A glutamate on a helix of the target, a DUF370 domain-containing protein from Eubacteriales, lay among aliphatic side chains in a site that also took in a strand and an acidic loop. The binder was an antibody Fv, numbered here sequentially along each chain. All structures and binding outcomes below were computed, not measured.

Target: MFLHIGGDVVVPIKNVIAIMDLESTTLSKDTRDFLAIAEEEGFIENISDDIPKSFIITEIDKKSKIYLSPISSTTLQKRSGFIDGISNVK

Starting Fv: VH: EVQLVESGGGLVQPGGSLRLSCAASGFKSIRAYMNWVRQAPGKGLEWVGQIEINGKTSTTHYAESVKGRFTISRDDSKNSLYLQMNSLKTEDTAVYYCARANYWYPGRFQYWGQGTTVTVSS VL: DIVMTQTPLSLSVTPGQPASISCKSSQSLEDSAGVTKLNWVLQKPGQSPQRLIYEVSDRASGVPDRFSGSGSGTDFTLKISRVEAEDVGVYYCMQGLEGFTFGQGTKLEIK

A model of the two together, with the target as the first chain:
């Protein structure tokens, strides 16, 4: 079962750890530090050149990948049935 | 390896124009703040301007001393930044550095180039 | 424009001794979110500037813990607990609240 996160990109829902709003969560220093480290270490996957509205944390085999999506976190959470900040329903 | 390499410096007469380049390599993000900072001979650092890069969107800001004379632009296909300097004055004589800040921290100038020298003299 | 004033402008230190550099701003550097936009940059002799300390007290990657920053509002301090020969250079504070403005620099020398 897959979640469409923008452009031609889909991810398995089971690998989704969190779906986060960029604007509100980046008010927090912890979130900015997390994203800054992820950016420098090359864990960020860019879906499009559009300004991102959300980021999606995934994990496959203990490796994290963070997608920056132009789709709002509210829309993505509705598509997935995802409760904010909790692992997706199996 | 991450690198910033400035080029295009040289000797120019007052009132002339010059374009500096900053080639970026080894960076994996399409988002950053890029800056020009200059240092006149024997003097301290002076910020010149900044461009916010967020994918295809960019926004520029300039120090008052160069506003209207200097323009920052980018070329995505070459992963390069430019500083167009017009109406040059002798006080623009300096080593010009480019510096990159992480997008999430616009004031954290993490990476600096080696600099390129501009001399404005008759 | 925000004016940044450093003192002293020159400092000569015996190796192993502490050093302290003051930076004062003409207005508060705290933004609406409570983040203080004061950074420190080092330029070693003959080199490009390099990162040192972000947002008052956050050491940049690779900076030894003998470097520490403190302060709030308009008054900030960079301290080196034990100066080493590799610490020579010019130290700049920089405000990042409204554009960017550097202090005049403080030249650190070993005597």
């Amino acid at each position: 079962m897959f979640l469409h996160i923008g452009g031609d990109v889909v991810v398995p829902i089971k690998n989704v750890i969190a779906i986060m709003d960029l604007e509100s969560t980046t008010l927090s220093k912890d979130t900015r530090d997390f994203l800054a480290i992820a950016e420098e270490e090359g864990f960020i996957e860019n879906i499009s050149d559009d300004i991102p509205k959300s980021f999606i944390i995934t994990e496959i085999d203990k490796k994290s990948k963070i997608y920056l999506s132009p789709i709002s976190s509210t829309t993505l959470q509705k598509r997935s049935g995802f409760i904010d900040g909790i692992s997706n329903v199996k | 390896e991450v690198q910033l390499v400035e080029s295009g410096g040289g000797l120019v007469q007052p009132g002339g124009s010059l374009r500096l380049s900053c080639a970026a390599s080894g960076f994996k993000s399409i988002r950053a703040y890029m800056n020009w900072v200059r240092q006149a001979p024997g003097k301290g650092l002076e910020w010149v301007g900044q461009i916010e890069i967020n994918g295809k969107t960019s926004t520029t800001h300039y120090a008052e001393s160069v506003k209207g004379r200097f323009t920052i632009s980018r070329d995505d296909s070459k992963n390069s930044l430019y500083l167009q300097m017009n109406s040059l004055k002798t006080e623009d004589t300096a080593v010009y550095y480019c510096a990159r800040a992480n997008y999430w921290y616009p004031g954290r100038f993490q990476y600096w180039g080696q600099g390129t020298t501009v001399t404005v003299s008759s | 424009d925000i004016v940044m004033t450093q003192t002293p402008l020159s400092l000569s230190v015996t190796p192993g001794q502490p050093a302290s550099i003051s930076c004062k701003s003409s207005q508060s550097l705290e933004d609406s979110a409570g983040v203080t936009k004061l950074n420190w940059v080092l330029q070693k002799p003959g080199q490009s500037p390099q990162r040192l300390i972000y947002e008052v007290s956050d050491r940049a990657s690779g900076v030894p813990d003998r470097f520490s920053g403190s302060g709030s509002g308009t008054d900030f301090t960079l301290k080196i607990s034990r100066v080493e020969a590799e610490d020579v250079g010019v130290y700049y504070c920089m405000q990042g609240l409204e554009g960017f403005t550097f202090g005049q620099g403080t030249k650190l020398e070993i005597k």

That glutamate, target E39, initially formed a salt bridge with VH R31 and hydrogen bonds with VH S29 and VH W104. Binder residues are marked VH or VL throughout; unmarked residues are the target's. Each design was compared with the reference, the best design so far, beginning with the starting Fv.

Calculations indicated that VH R31Q, in CDR-H1, was neutral toward complex formation. The arginine's salt bridge to E39 and hydrogen bond to N46 gave way to glutamine packing against P52. New hydrogen bonds from the neighboring CDR-H1 backbone to N46 may have compensated.

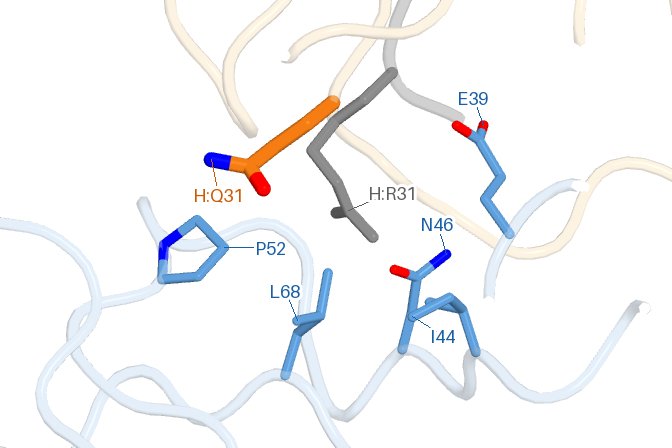
VH R31Q is shown with target E39, N46 and P52, the old side chain gray, the new one orange and target residues blue. Throughout, dashed lines are the polar contacts of just the one model drawn; the description keeps to bonds found in a majority of the models.

Introducing VH I30R/R31Y decreased predicted affinity. Both original residues had contacted N46, and the arginine had also paired with E39. The variant could not be placed reliably on the target, so its contacts offered no explanation.

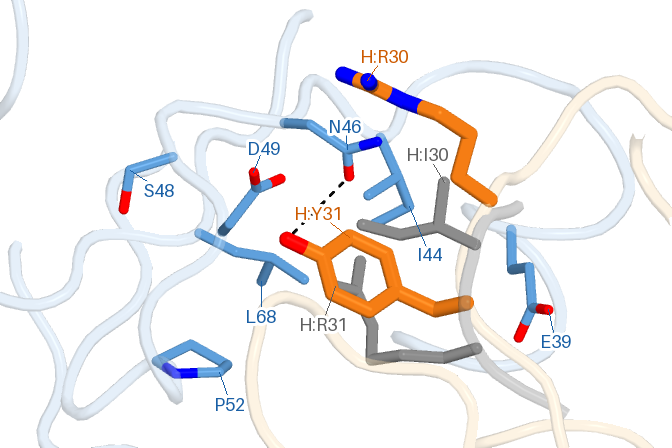
VH I30R/R31Y is shown with target E39, N46 and D49.

VH S29N against the reference was a tie in modelled binding. The serine had hydrogen-bonded to E39, whereas asparagine found no lasting partner. The Fv shifted and VH K28 paired with D49, perhaps offsetting the loss.

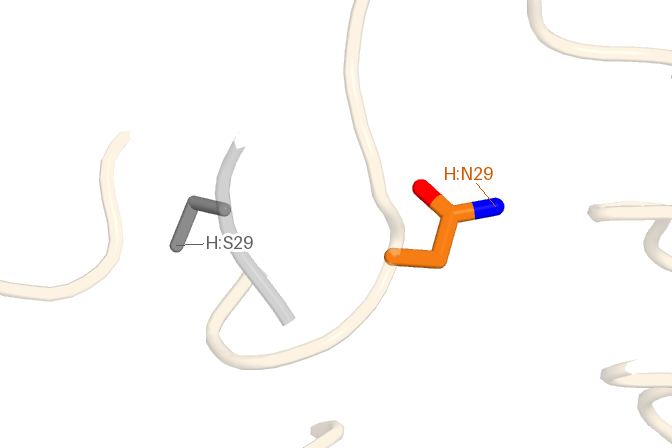
VH S29N is shown with the old binder superimposed on the new pose.

The computed effect of VH S29D/R31Q on binding was neutral. Both positions lost their hold on E39: aspartate made no stable contact, and glutamine only grazed L22, I51 and P52. The Fv moved, gaining possibly compensating contacts with D49 and I51 in the acidic loop.

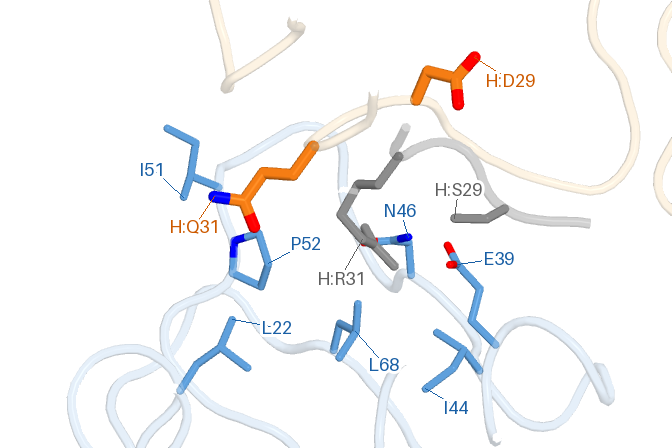
VH S29D/R31Q is shown with target L22, E39, I51 and P52.

Carrying VH Y111K in CDR-H3, the Fv was expected to bind no differently from the reference. The tyrosine had only brushed E40, and lysine formed no lasting contact despite its complementary charge. In a shifted pose, VH R100 paired with E39 and VH K28 with D49, while contacts with N46 and A36 were lost.

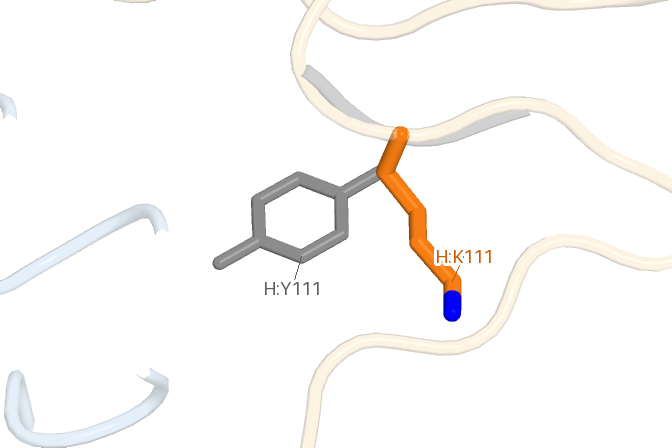
VH Y111K is shown with the old binder overlaid on the new pose.

Calculations indicated that VH W104F, in CDR-H3, strongly favored complex formation. Tryptophan had lain against L22, T26, L35 and A36 and hydrogen-bonded to E39. Phenylalanine settled against L35, A36, E39 and I44, with a backbone hydrogen bond to R32. The smaller ring apparently fitted this largely nonpolar patch better and let its neighbors engage: VH R31 gained a backbone hydrogen bond to E39, VH Y111 bonded to E40, and VH K28 reached E41. This design became the reference.

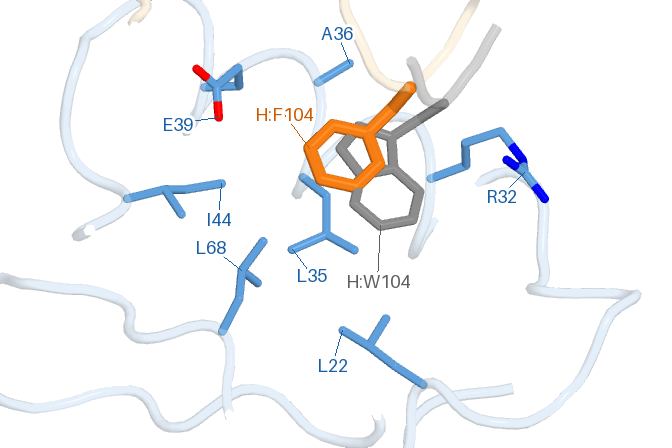
VH W104F is shown with target L35, A36, E39 and I44.

Introducing VH R31H/F104W sharply decreased predicted affinity. Histidine touched only P52, where arginine had engaged E39, I44 and L68. The restored tryptophan turned toward L22 and T26, and the pose shifted. Undoing the favorable ring change probably mattered, although the histidine's share was not isolated.

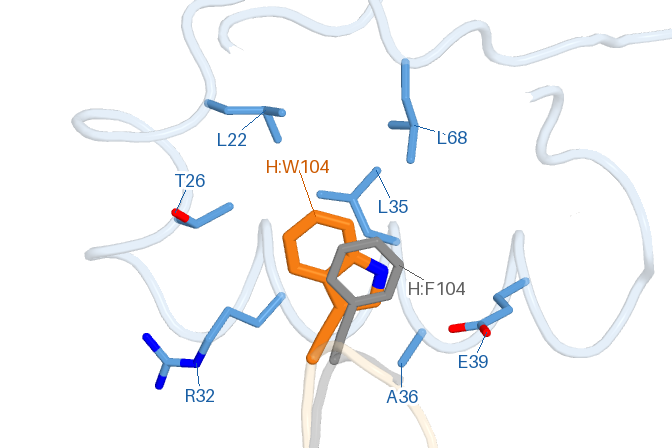
VH F104W is shown with target L22, T26, L35 and A36.

For VH N54F in CDR-H2 against the reference, the modelled binding advantage went to the variant. Asparagine had scarcely reached D49, but phenylalanine spread across N46, D49, D50, P52 and L68, plausibly burying the nonpolar proline and leucine surfaces. VH F104 also reached L68, though it left A36, and VH T57 bonded to the D49 backbone. The mutation was carried forward.

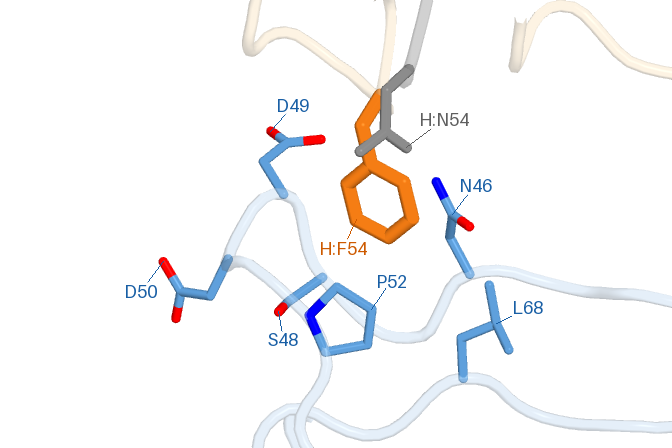
VH N54F is shown with target N46, D49, P52 and L68.

The predicted effect of VL S32E, in CDR-L1, on binding was neutral. Neither side chain made a persistent contact with the target, so the added charge presumably had little to act on.

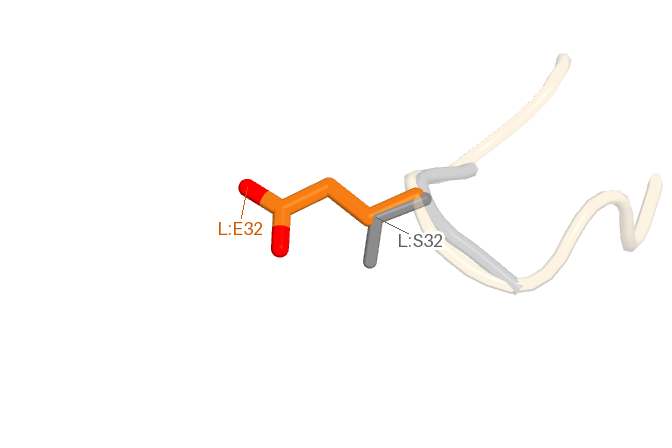
VL S32E is shown in close-up.

Carrying VH K28G/K56N, the Fv was expected to bind far more weakly than the reference. VH K28 had rested on E41 and G42, and VH K56 had held D49; glycine merely skimmed N46, and asparagine had no stable partner. As the pose shifted, VH R31 abandoned E39 for the backbone of S48, D49 and D50. Removing two positive charges opposite an acidic surface may have contributed, as may glycine's flexibility.

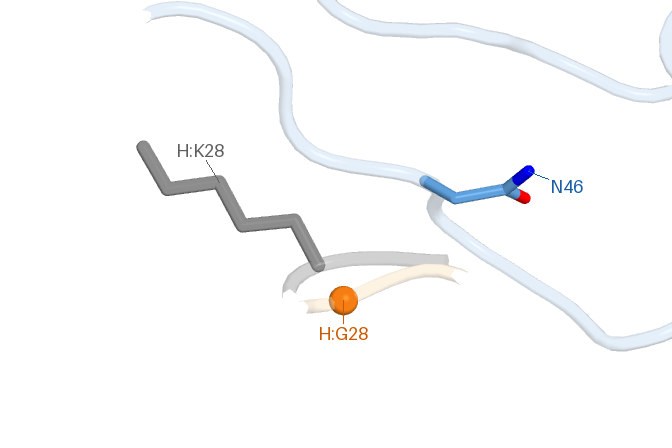
VH K28G is shown with target N46, the old binder overlaid on the new pose.

Calculations indicated that VH S29D/F104L strongly disfavored complex formation. The serine had bonded to E39, and the ring had covered L35, E39, I44 and L68. No dependable pose emerged, so charge repulsion and lost packing remained conjectures.

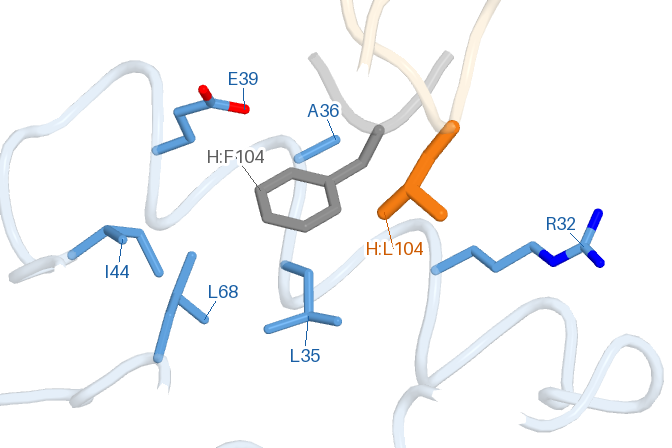
VH F104L is shown with target L35, E39, I44 and L68.

Introducing VH I30K/T57R increased predicted affinity. VH K30 made a backbone hydrogen bond to E39, where isoleucine had lacked a steady contact. VH R57 kept threonine's bond to the D49 backbone and added packing on I51, while VH K28 gained a salt bridge to E41. Neither new side chain formed a salt bridge itself, but their charge plausibly suited the acidic site. Both mutations entered the reference, their separate contributions unresolved.

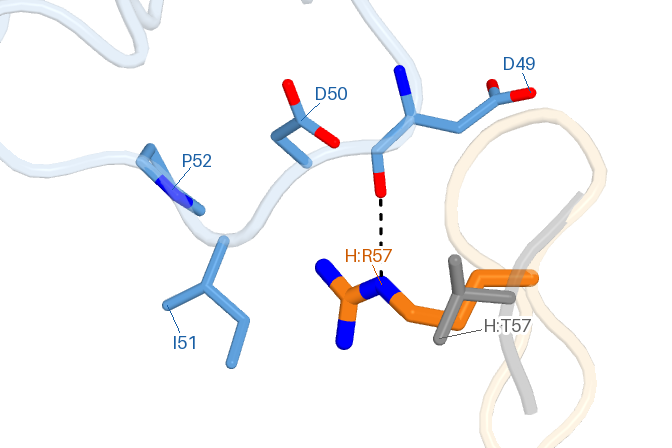
VH T57R is shown with target D49, D50, I51 and P52.

VL V35I, in CDR-L1, tied with the reference in computed binding. Valine and isoleucine alike only grazed R32, suggesting that the extra carbon buried little. The hydrogen bond from VH S29 to E39 disappeared without evident cost.

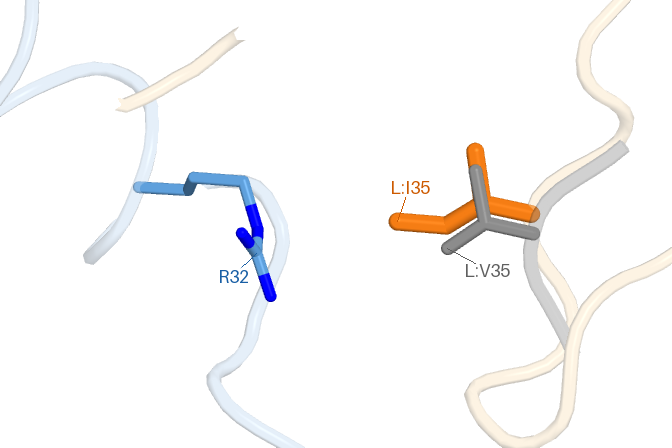
VL V35I is shown with target R32.

The modelled effect of VH K56N on binding was neutral. Asparagine preserved lysine's packing and backbone hydrogen bond at D49 and added another hydrogen bond to it. The charge thus seemed dispensable here, which cast suspicion on VH K28G in the earlier pair, although the reference had since changed.

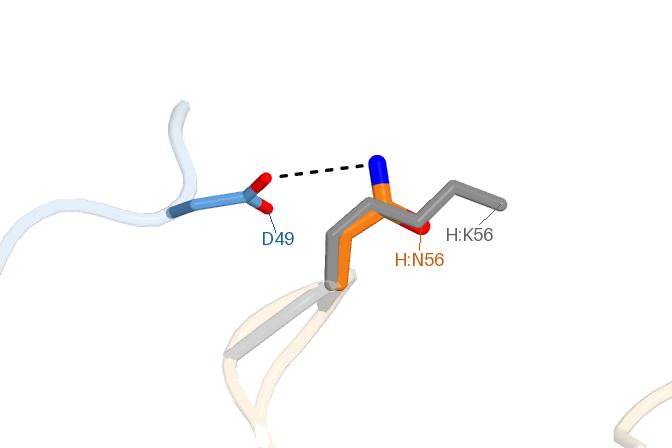
VH K56N is shown with target D49.

Carrying VL D58S in CDR-L2, the Fv was predicted to bind much like the reference. Serine gave up the salt bridge to K29 and hardly touched it. In possible compensation, VL E55 paired with R32, and VH R108 no longer lay near the like charge of K29.

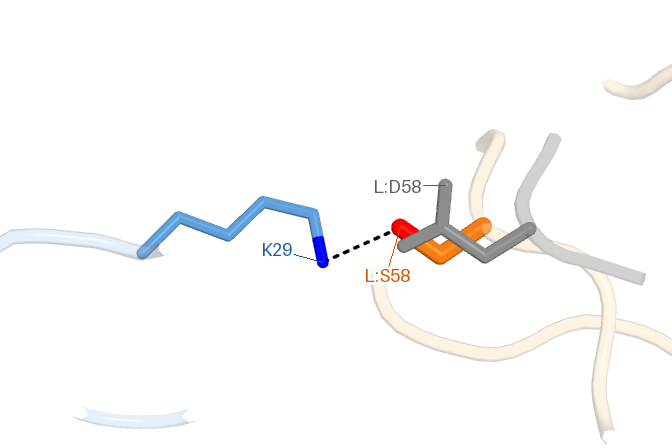
VL D58S is shown with target K29.

Calculations indicated that VH N102D/VL D58E disfavored complex formation. In CDR-H3, aspartate still packed on A36 but lost asparagine's hydrogen bond to its backbone, consistent with a carboxylate's inability to donate one. VL E58 kept the salt bridge to K29 but approached the like charge of D33. Either change could have accounted for the decline.

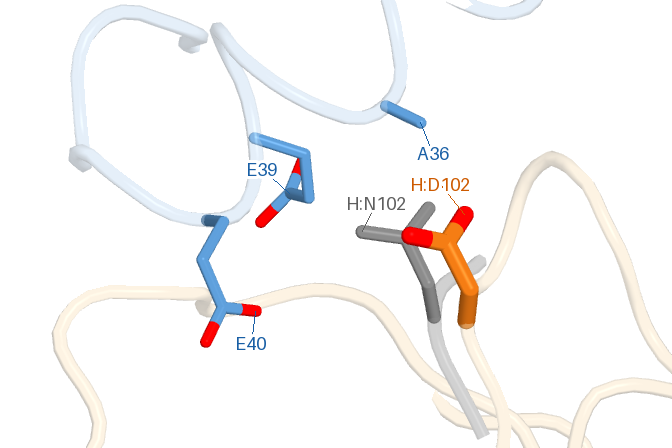
VH N102D is shown with target A36, E39 and E40.

Introducing VH Q110K in CDR-H3 left predicted affinity essentially unchanged. Like glutamine, lysine stayed at the fringe of E40, apparently too marginal a position for a salt bridge.

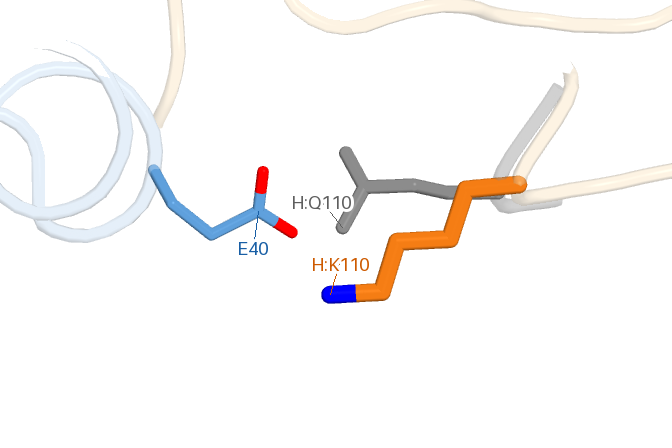
VH Q110K is shown with target E40.

For VH F104L against the reference, the computed binding advantage lay heavily with the reference. Phenylalanine had contacted L35, A36, E39, I44 and L68; leucine retained only L35. CDR-H1 also lost hydrogen bonds to E39 and the I44 backbone. Hydrophobicity alone therefore seemed insufficient, and this mutation might by itself have explained the result for VH S29D/F104L.

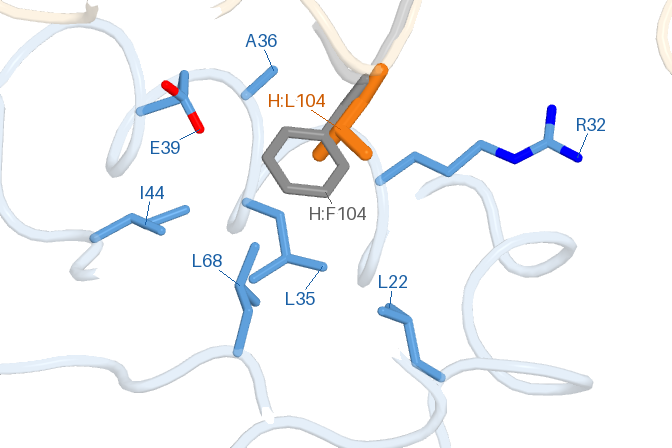
VH F104L is shown with target L35, A36, E39, I44 and L68.

The best design overall carried VH I30K/N54F/T57R/W104F. It was predicted to bind far better than the starting Fv, with a confidently modelled interface.

Final Fv: VH: EVQLVESGGGLVQPGGSLRLSCAASGFKSKRAYMNWVRQAPGKGLEWVGQIEIFGKRSTTHYAESVKGRFTISRDDSKNSLYLQMNSLKTEDTAVYYCARANYFYPGRFQYWGQGTTVTVSS VL: DIVMTQTPLSLSVTPGQPASISCKSSQSLEDSAGVTKLNWVLQKPGQSPQRLIYEVSDRASGVPDRFSGSGSGTDFTLKISRVEAEDVGVYYCMQGLEGFTFGQGTKLEIK

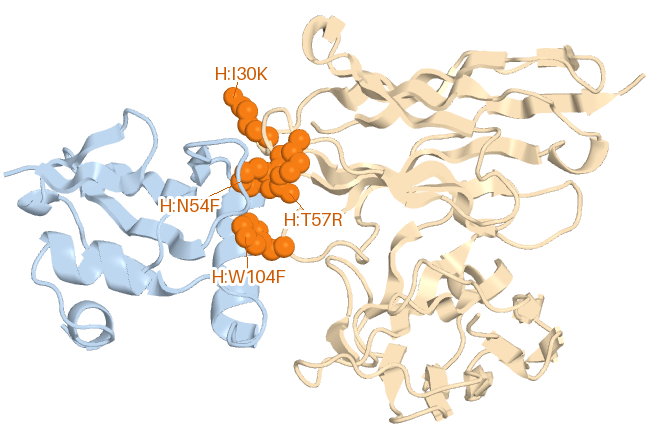
The final complex is shown with the target pale blue, the binder pale orange and the side chains that differ from the start as orange spheres.

The predictions favored two phenyl rings on the target's nonpolar surface: VH F104 against L35, A36 and I44, and VH F54 against P52 and the adjoining loop, both reaching L68. Size and shape appeared critical at VH 104, where bulkier tryptophan and nonaromatic leucine each fared far worse.

Around these rings they favored basic residues and hydrogen-bond donors: VH K28 at E41, VH R31 and the VH K30 backbone at E39, VH R57 along D49 and I51, and VH N102 at the A36 backbone. Support for these came from contacts and combined mutations, and VH 31 had tolerated glutamine in the starting Fv. Single VL mutations and lysines at VH 110 or 111 offered no predicted gain. The changes to avoid were replacing VH F104 and, less certainly, putting glycine at VH 28, aromatic residues at VH 31, or carboxylates close to the acidic residues of the target's helix.